The target was ORF111, a protein from the Stutzerimonas stutzeri subgroup, and the sequence used may be just one domain of it. The site was a set of strands and their neighbouring loops, and the binder was a nanobody. All structures and binding outcomes here were predicted by a model, and none was measured experimentally.

Target sequence: MNAAYKIFTDCSSKEAAVKVAKRYFSTIGSEPSTLTIAPYHKGGFLIAGAIPISAHNWPEIIFEALSIAQNVGRAWVITGNIDEELDAWTSDSAISGVSSIQLQVVRTCA

Starting nanobody: QVQLVESGGGLVQVGGSLRLSCVVSGSGFSMAEVGWYRQAPGKRREMVADIDGPDNADYAGSVKGRFTISRDNAKKTSYLQMNNVKPEDTGVYYCRLGLDTDYWGQGTQVTVSS

Co-folded model of the target and the binder:
């Protein structure tokens, strides 16, 4: 299972954004399964993709995703219907150069 | 399957107000950028407003200060509040959802009359 992510940065170059991405994934201790880094029309560079989630049942998937979230940000806003998906975002990142982060896990039918 | 349904269009007097809604079905709404576009007859579709997941909004110069875009991730809904409308605001308003690809609604007609 994968969690989708978007990392909004204030970086002015792709080289800087690559460094931010390395710090982010080093901090969570996980390699992304997909990764894109491109200019964002609202400013900066956007780092997006997916990271693997190893847990198998929904409560443990939520716990793993939130454990990742707390390592990289504070004051997360949780939205959506938790029985169907975990949607979270924050503007209070622990990673220098990051202005906001989004994280989503969609529950798949068993 | 992502589906978008706009509503709230209609006839509005110059200087009046109207609120458009875009309800999204399917997953991924919170991660998406949501936009509102409009098209008048014989003209190209133009951006009116957009808002990303962390709620950073941008507006076309012609609507800045009059229109407000918002989103409610729990309801998977975006709103466009149109205040102090002008004749040039007449057109079909489309909701756009930016994910891995763009998804578009069918549009809702707004007609500003004097």
């Amino acid at each position: 299972m994968n969690a989708a992510y978007k990392i909004f940065t204030d970086c002015s170059s792709k080289e800087a954004a690559v460094k931010v991405a390395k710090r982010y994934f080093s901090t969570i201790g996980s390699e992304p399964s997909t990764l894109t880094i491109a200019p964002y029309h609202k400013g900066g560079f956007l780092i997006a993709g997916a990271i693997p989630i190893s847990a198998h049942n929904w409560p443990e998937i939520i716990f793993e995703a939130l454990s990742i979230a707390q390592n990289v940000g504070r004051a997360w806003v949780i939205t959506g219907n938790i029985d169907e998906e975990l949607d979270a975002w924050t503007s209070d990142s622990a990673i220098s150069g990051v202005s906001s982060i989004q994280l989503q896990v969609v529950r798949t039918c068993a | 399957q992502v589906q978008l349904v706009e509503s709230g269009g209609g006839l509005v007097q110059v200087g009046g107000s109207l609120r458009l809604s875009c309800v999204v079905s399917g997953s991924g709404f919170s991660m998406a950028e949501v936009g509102w576009y409009r098209q008048a007859p014989g003209k190209r579709r133009e951006m009116v407003a957009d808002i990303d997941g962390p709620d950073n909004a941008d507006y076309a110069g012609s609507v800045k200060g009059r229109f407000t875009i918002s989103r409610d991730n729990a309801k998977k809904t975006s709103y466009l509040q149109m205040n102090n409308v002008k004749p040039e605001d007449t057109g079909v308003y489309y909701c756009r959802l930016g994910l891995d690809t763009d998804y578009w609604g069918q549009g809702t007609q707004v007609t500003v009359s004097s």

Residues are numbered sequentially along each chain, without an antibody numbering scheme. The target's strands presented aromatic Phe8, Tyr40 and Trp89, basic Lys6, acidic Glu85 and Asp87, and polar Ser100, Gln102 and Gln104, while its loops added His41, Lys42 and Thr79. Each variant was built on, and compared with, the best design so far, called the template.

Glycine in place of Ala32, in CDR1, was predicted to destabilize the complex severely. Alanine had made no lasting contact with the target, yet the variant could not be placed with confidence. Glycine may have loosened the loop that positioned the neighbouring contact residues.

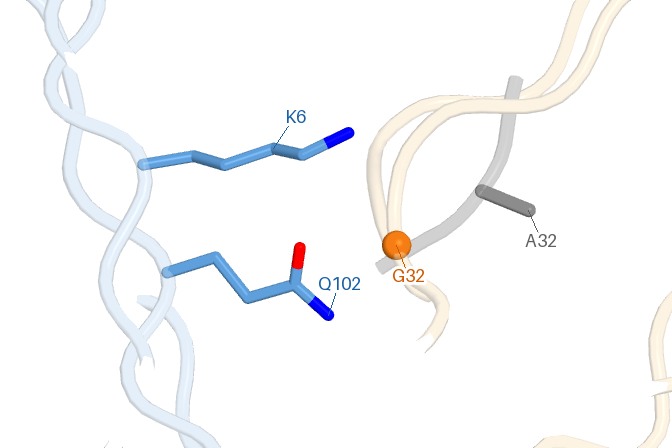
Glycine in place of Ala32 near the target's Lys6 and Gln102, with the old side chain gray, the new one orange and target residues blue. Here and below, any dashes link polar atoms that lie close in one sampled model; the discussion ignores those that don't recur across predictions.

Proline in place of Phe29, also in CDR1, was predicted to destabilize the complex greatly. Phenylalanine had no consistent target partner, and the model found no reliable binding mode for the variant. Losing the ring or constraining the backbone could have altered the loop's shape.

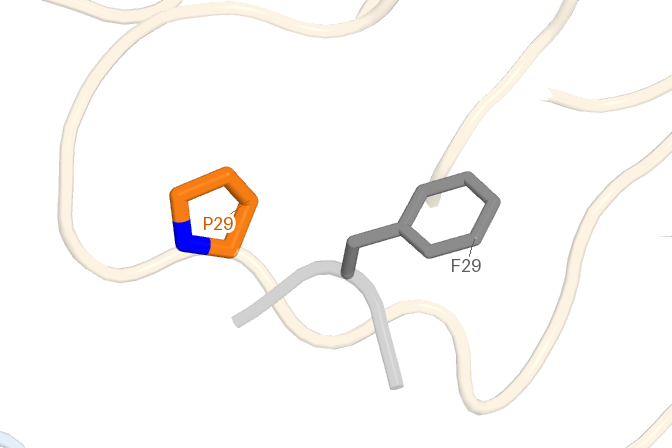
Proline in place of Phe29, overlaid on the template's pose, with no target residue close enough to draw.

Phenylalanine in place of Met31, with glutamate in place of Asp52 in CDR2, was predicted to stabilize the complex. Like methionine, Phe31 lay against the target's Ala4, Tyr5, Lys6, Gln102 and Gln104 and made a backbone hydrogen bond to Lys6. Glu52 kept aspartate's hydrogen bond to the target's Tyr40, traded contact with Lys42 for Phe8 and Trp89, and formed a salt bridge with Lys6. The longer acid's reach was a plausible benefit, although neither substitution was tested alone. Both entered the template.

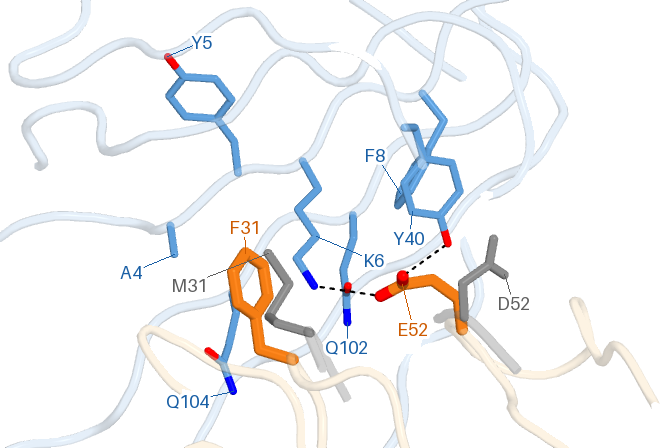
Phenylalanine in place of Met31 and glutamate in place of Asp52, with the target's Ala4, Tyr5, Lys6, Phe8, Tyr40, Gln102 and Gln104.

Phenylalanine in place of Ser30, combined with glycine in place of Ala32, was predicted to destabilize the complex. The CDR1 ring gained contact with the target's Thr79, Trp89 and Gln102 but gave up serine's hydrogen bond to Glu85. Position 32 only grazed the target's Lys6 either way. Since Gly32 had been unfavorable alone, the ring could not be assigned the blame.

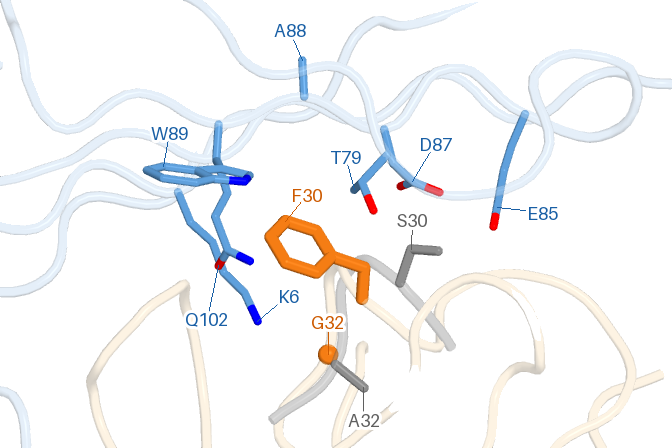
Phenylalanine in place of Ser30 and glycine in place of Ala32, with the target's Lys6, Thr79, Glu85, Asp87, Trp89 and Gln102.

Histidine in place of Gly53, in CDR2, was predicted to stabilize the complex. Glycine had merely brushed the target's Trp89, whereas histidine rested against Trp89 and Gln102 and hydrogen-bonded to Ser100. A flat ring with polar nitrogens seemed to suit this mixed aromatic and polar patch. The binder's Asp55 also came against the target's Trp89, although Ser30 lost its backbone bond to the target's Gln102. His53 was carried forward.

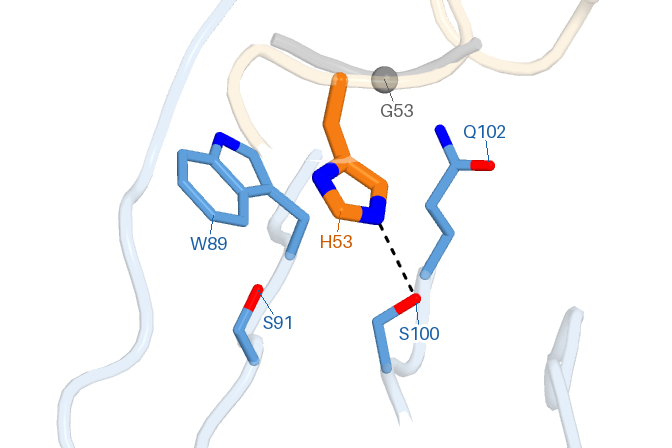
Histidine in place of Gly53, with the target's Trp89, Ser91, Ser100 and Gln102.

With aspartate in place of Ser30 and threonine in place of Ala57, the complex was predicted to be destabilized. Serine had hydrogen-bonded to the target's Glu85, but aspartate put a negative charge beside both Glu85 and Asp87, where repulsion was likely. A new salt bridge from the binder's Lys76 to the target's Glu85 apparently did not compensate. In CDR2, Thr57 only skimmed the target's Lys42, as alanine had.

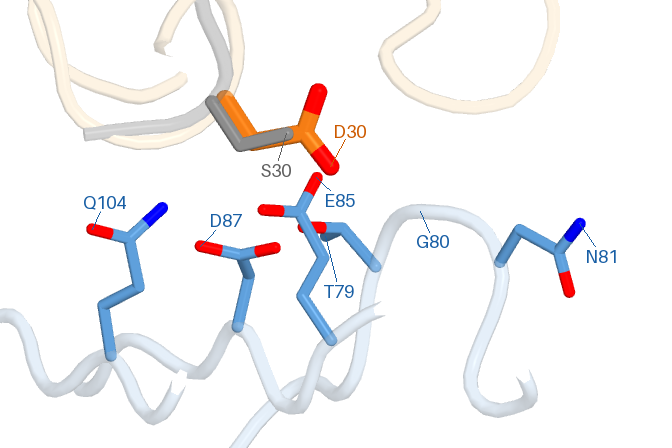
Aspartate in place of Ser30, with the target's Thr79, Gly80, Asn81, Glu85, Asp87 and Gln104.

Glycine in place of Ser30, again with threonine in place of Ala57, was predicted to stabilize the complex. Glycine surrendered the bond to the target's Glu85 and made only faint contact nearby, while Thr57 stayed marginal. Elsewhere, the binder's Asp50 settled against the target's Lys42, and its framework Asn73 met the target's Thr79 while losing a bond to Asp87. This variant differed from the previous one only at position 30, so glycine was favored over aspartate, perhaps by leaving the acidic patch free of repulsion. Threonine's own contribution remained unknown. Both substitutions joined the template.

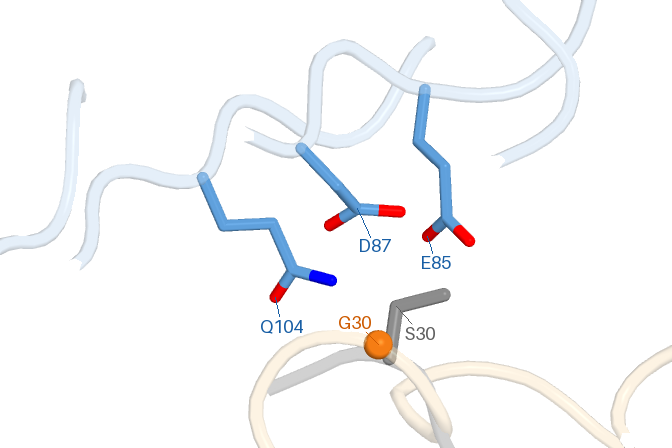
Glycine in place of Ser30, with the target's Glu85, Asp87 and Gln104.

Glycine in place of His53, together with aspartate in place of Asn56, was predicted to destabilize the complex sharply. Position 53 lost its hold on the target's Trp89 and Ser100. Asp56, in the same loop, kept the backbone bond to the target's Lys42 and replaced asparagine's other hydrogen bond with a salt bridge. Given histidine's earlier benefit, its removal probably outweighed anything the charge pair offered.

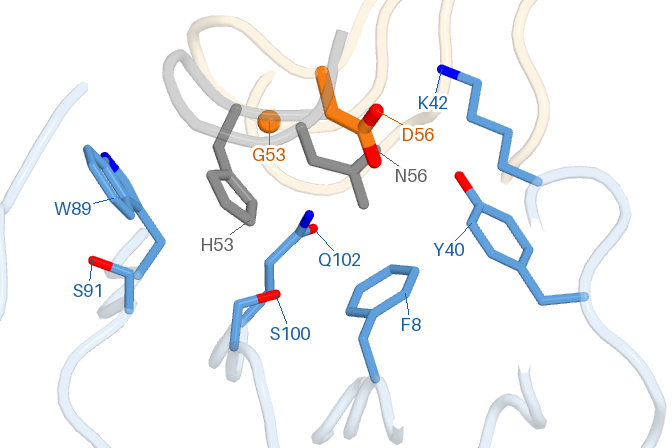
Glycine in place of His53 and aspartate in place of Asn56, with the target's Phe8, Tyr40, Lys42, Trp89, Ser100 and Gln102.

Alanine in place of His53 and glutamate in place of Asn56 were together predicted to be strongly destabilizing. Alanine still touched the target's Trp89 and Gln102 but could not bond to Ser100. Glu56 retained only the backbone bond to the target's Lys42 and formed no salt bridge. Both positions lost a hydrogen bond, so either could have contributed.

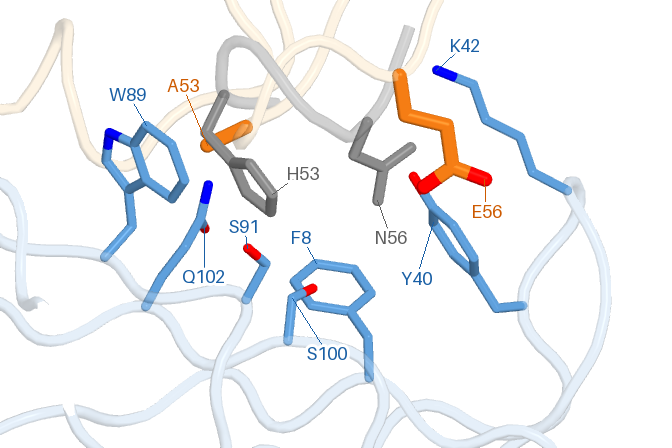
Alanine in place of His53 and glutamate in place of Asn56, with the target's Phe8, Tyr40, Lys42, Trp89, Ser100 and Gln102.

Methionine in place of His53, on its own, was predicted to destabilize the complex greatly. It covered the target's Phe8, Trp89, Ser100 and Gln102, but the hydrogen bond to Ser100 disappeared. Alongside the glycine and alanine variants, this suggested that filling the space was insufficient, and that histidine's polar bond or ring shape mattered.

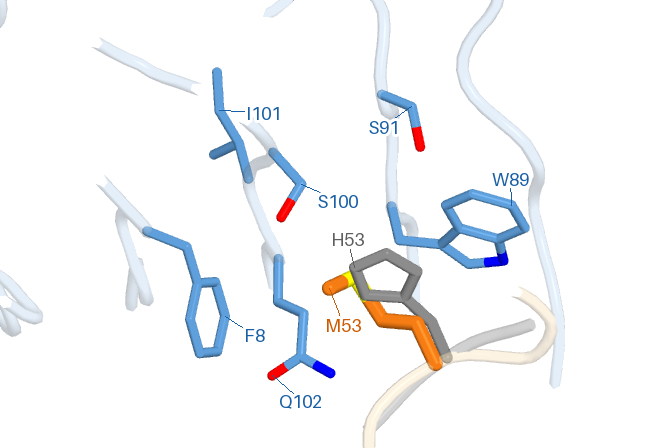
Methionine in place of His53, with the target's Phe8, Trp89, Ser91, Ser100, Ile101 and Gln102.

A large destabilization was predicted for tryptophan in place of Gly30. Where glycine had hardly met the target, tryptophan spread across its Ala4 to Lys6 and Gln102 to Leu103 and Gln104, and hydrogen-bonded to Asp87. That surface had been occupied by the binder's Phe31, which lost the target's Gln102, Leu103 and Gln104. The bulky ring appeared to compete with its neighbour for the same patch.

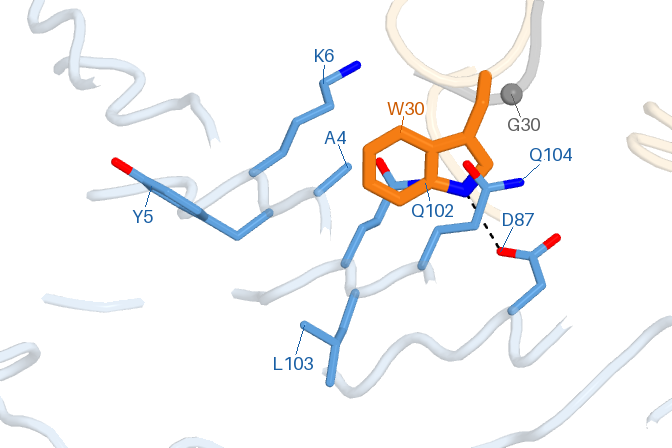
Tryptophan in place of Gly30, with the template overlaid on the new pose and the target's Ala4, Tyr5, Lys6, Asp87, Gln102, Leu103 and Gln104.

Glutamate in place of Thr57, with valine in place of Asp58, was predicted to destabilize the complex heavily. Glu57 found no lasting partner, and Val58 lay against the target's Lys42 as aspartate had. The binder's Glu33 stopped resting against the target's His41. Removing an acid beside the lysine may have been costly, but the contacts did not explain so large an effect.

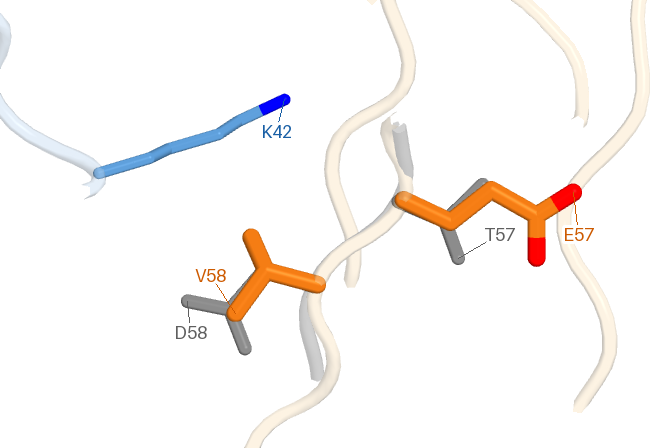
Glutamate in place of Thr57 and valine in place of Asp58, with the target's Lys42.

Threonine in place of Glu33, in CDR1, and glutamine in place of Asn56 were predicted to destabilize the complex. Glutamate had hydrogen-bonded to the target's Tyr40 and His41 and formed a salt bridge with Lys42, all of which the short, neutral threonine lost. Gln56 left the target's Lys42 for Phe8 and Ser100, and the binder's Asp50 also lost its salt bridge to that lysine. The weakened polar network was the likely cause.

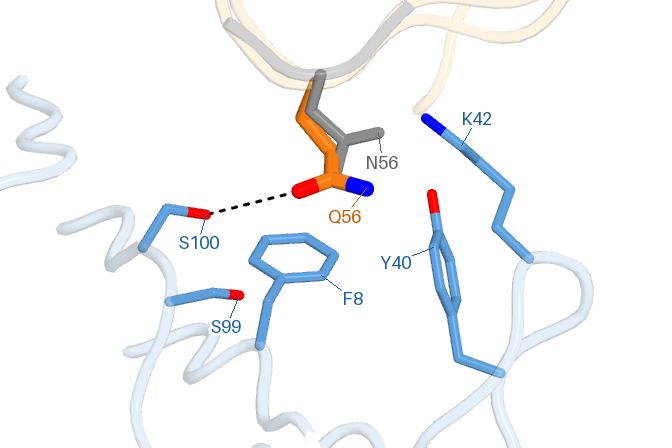
Glutamine in place of Asn56, with the target's Phe8, Tyr40, Lys42, Ser99 and Ser100.

Asparagine in place of Phe31, with isoleucine in place of Glu33, was predicted to destabilize the complex severely. No dependable pose emerged. The pair removed both the ring lying across the target's strands and the acid engaging its Tyr40, His41 and Lys42, so their separate costs could not be judged.

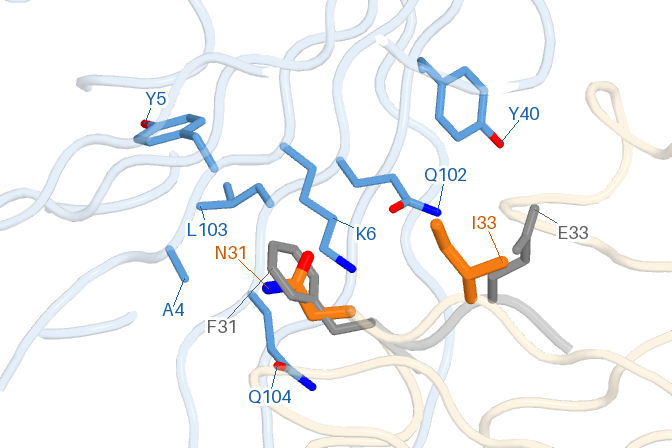
Asparagine in place of Phe31 and isoleucine in place of Glu33, with the target's Ala4, Tyr5, Lys6, Tyr40, Gln102, Leu103 and Gln104.

Proline in place of Gly28 and valine in place of Phe31 were predicted to leave the stability of the complex about unchanged. Position 28, in CDR1, remained peripheral. Valine's contact shrank to the target's Ala4 and Gln104, but the backbone bond to Lys6 survived. A smaller nonpolar residue therefore seemed tolerable, at least alongside Pro28. The template was kept.

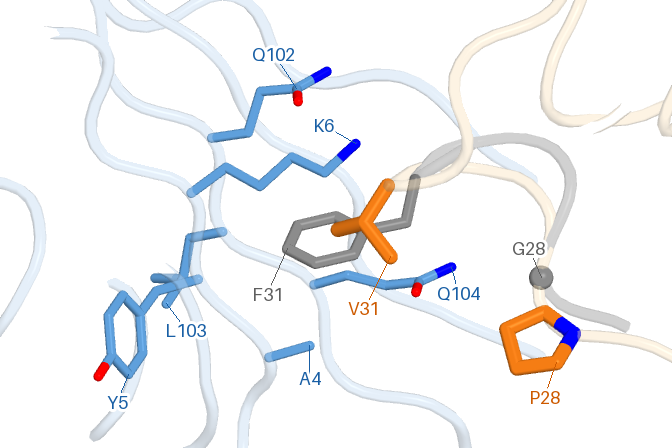
Proline in place of Gly28 and valine in place of Phe31, with the target's Ala4, Tyr5, Lys6, Gln102, Leu103 and Gln104.

Isoleucine in place of Asp55 and tryptophan in place of Thr57 were predicted to destabilize the complex greatly. Isoleucine stayed against the target's Trp89 and Ser91 but lost aspartate's hydrogen bond to Ser91. Tryptophan, despite its size, only grazed the target's Lys42. The lost bond or the unused bulk could have been responsible.

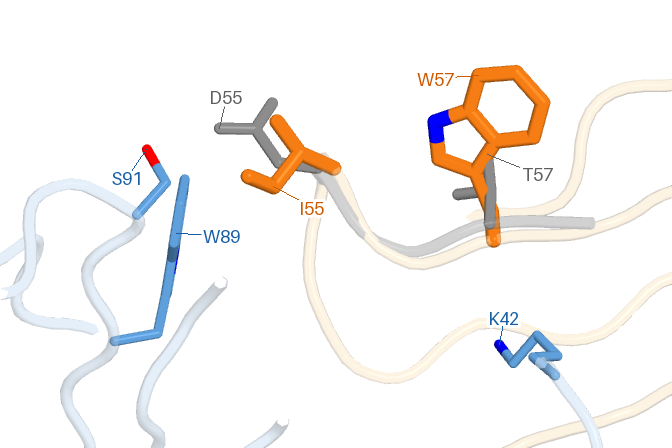
Isoleucine in place of Asp55 and tryptophan in place of Thr57, with the target's Lys42, Trp89 and Ser91.

The best design overall carried Gly30, Phe31, Glu52, His53 and Thr57. Its complex was predicted to be far more stable than the starting one, and its interface was modelled with confidence.

Final nanobody: QVQLVESGGGLVQVGGSLRLSCVVSGSGFGFAEVGWYRQAPGKRREMVADIEHPDNTDYAGSVKGRFTISRDNAKKTSYLQMNNVKPEDTGVYYCRLGLDTDYWGQGTQVTVSS

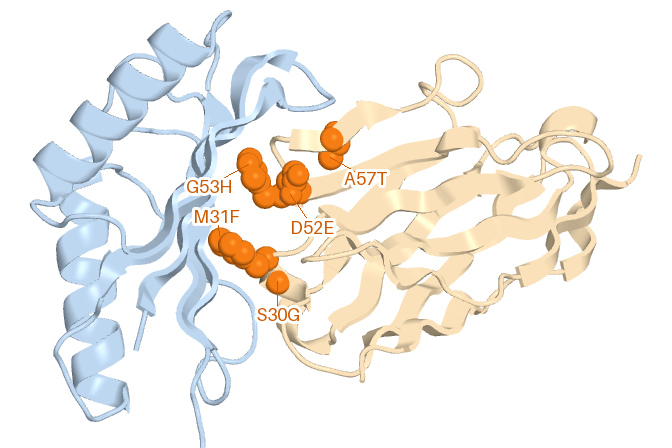
The final complex, with the target pale blue, the nanobody pale orange and side chains that differ from the start as orange spheres.

The predictions favored a binder that combined nonpolar contact on the target's strands with well-placed polar bonds. In CDR1, that meant a nonpolar residue at position 31, over the target's Ala4 and Gln104 and bonded through its backbone to Lys6. Beside it they favored a small, uncharged residue at 30, with Phe29 and Ala32 left intact. In CDR2, the clearest preference was histidine at 53, against the target's Trp89 and bonded to Ser100.

The favored polar network, supported only by combined substitutions, paired the binder's Glu52 with the target's Lys6 and Tyr40, and its Asp55 with the target's Ser91. It also gathered the binder's Glu33, Asp50, Asn56 and Asp58 around the target's Lys42. The predictions argued against acid or bulk at position 30, against proline at 29 or glycine at 32, and against trading hydrogen-bonding side chains for nonpolar ones, even when the replacement touched more of the target.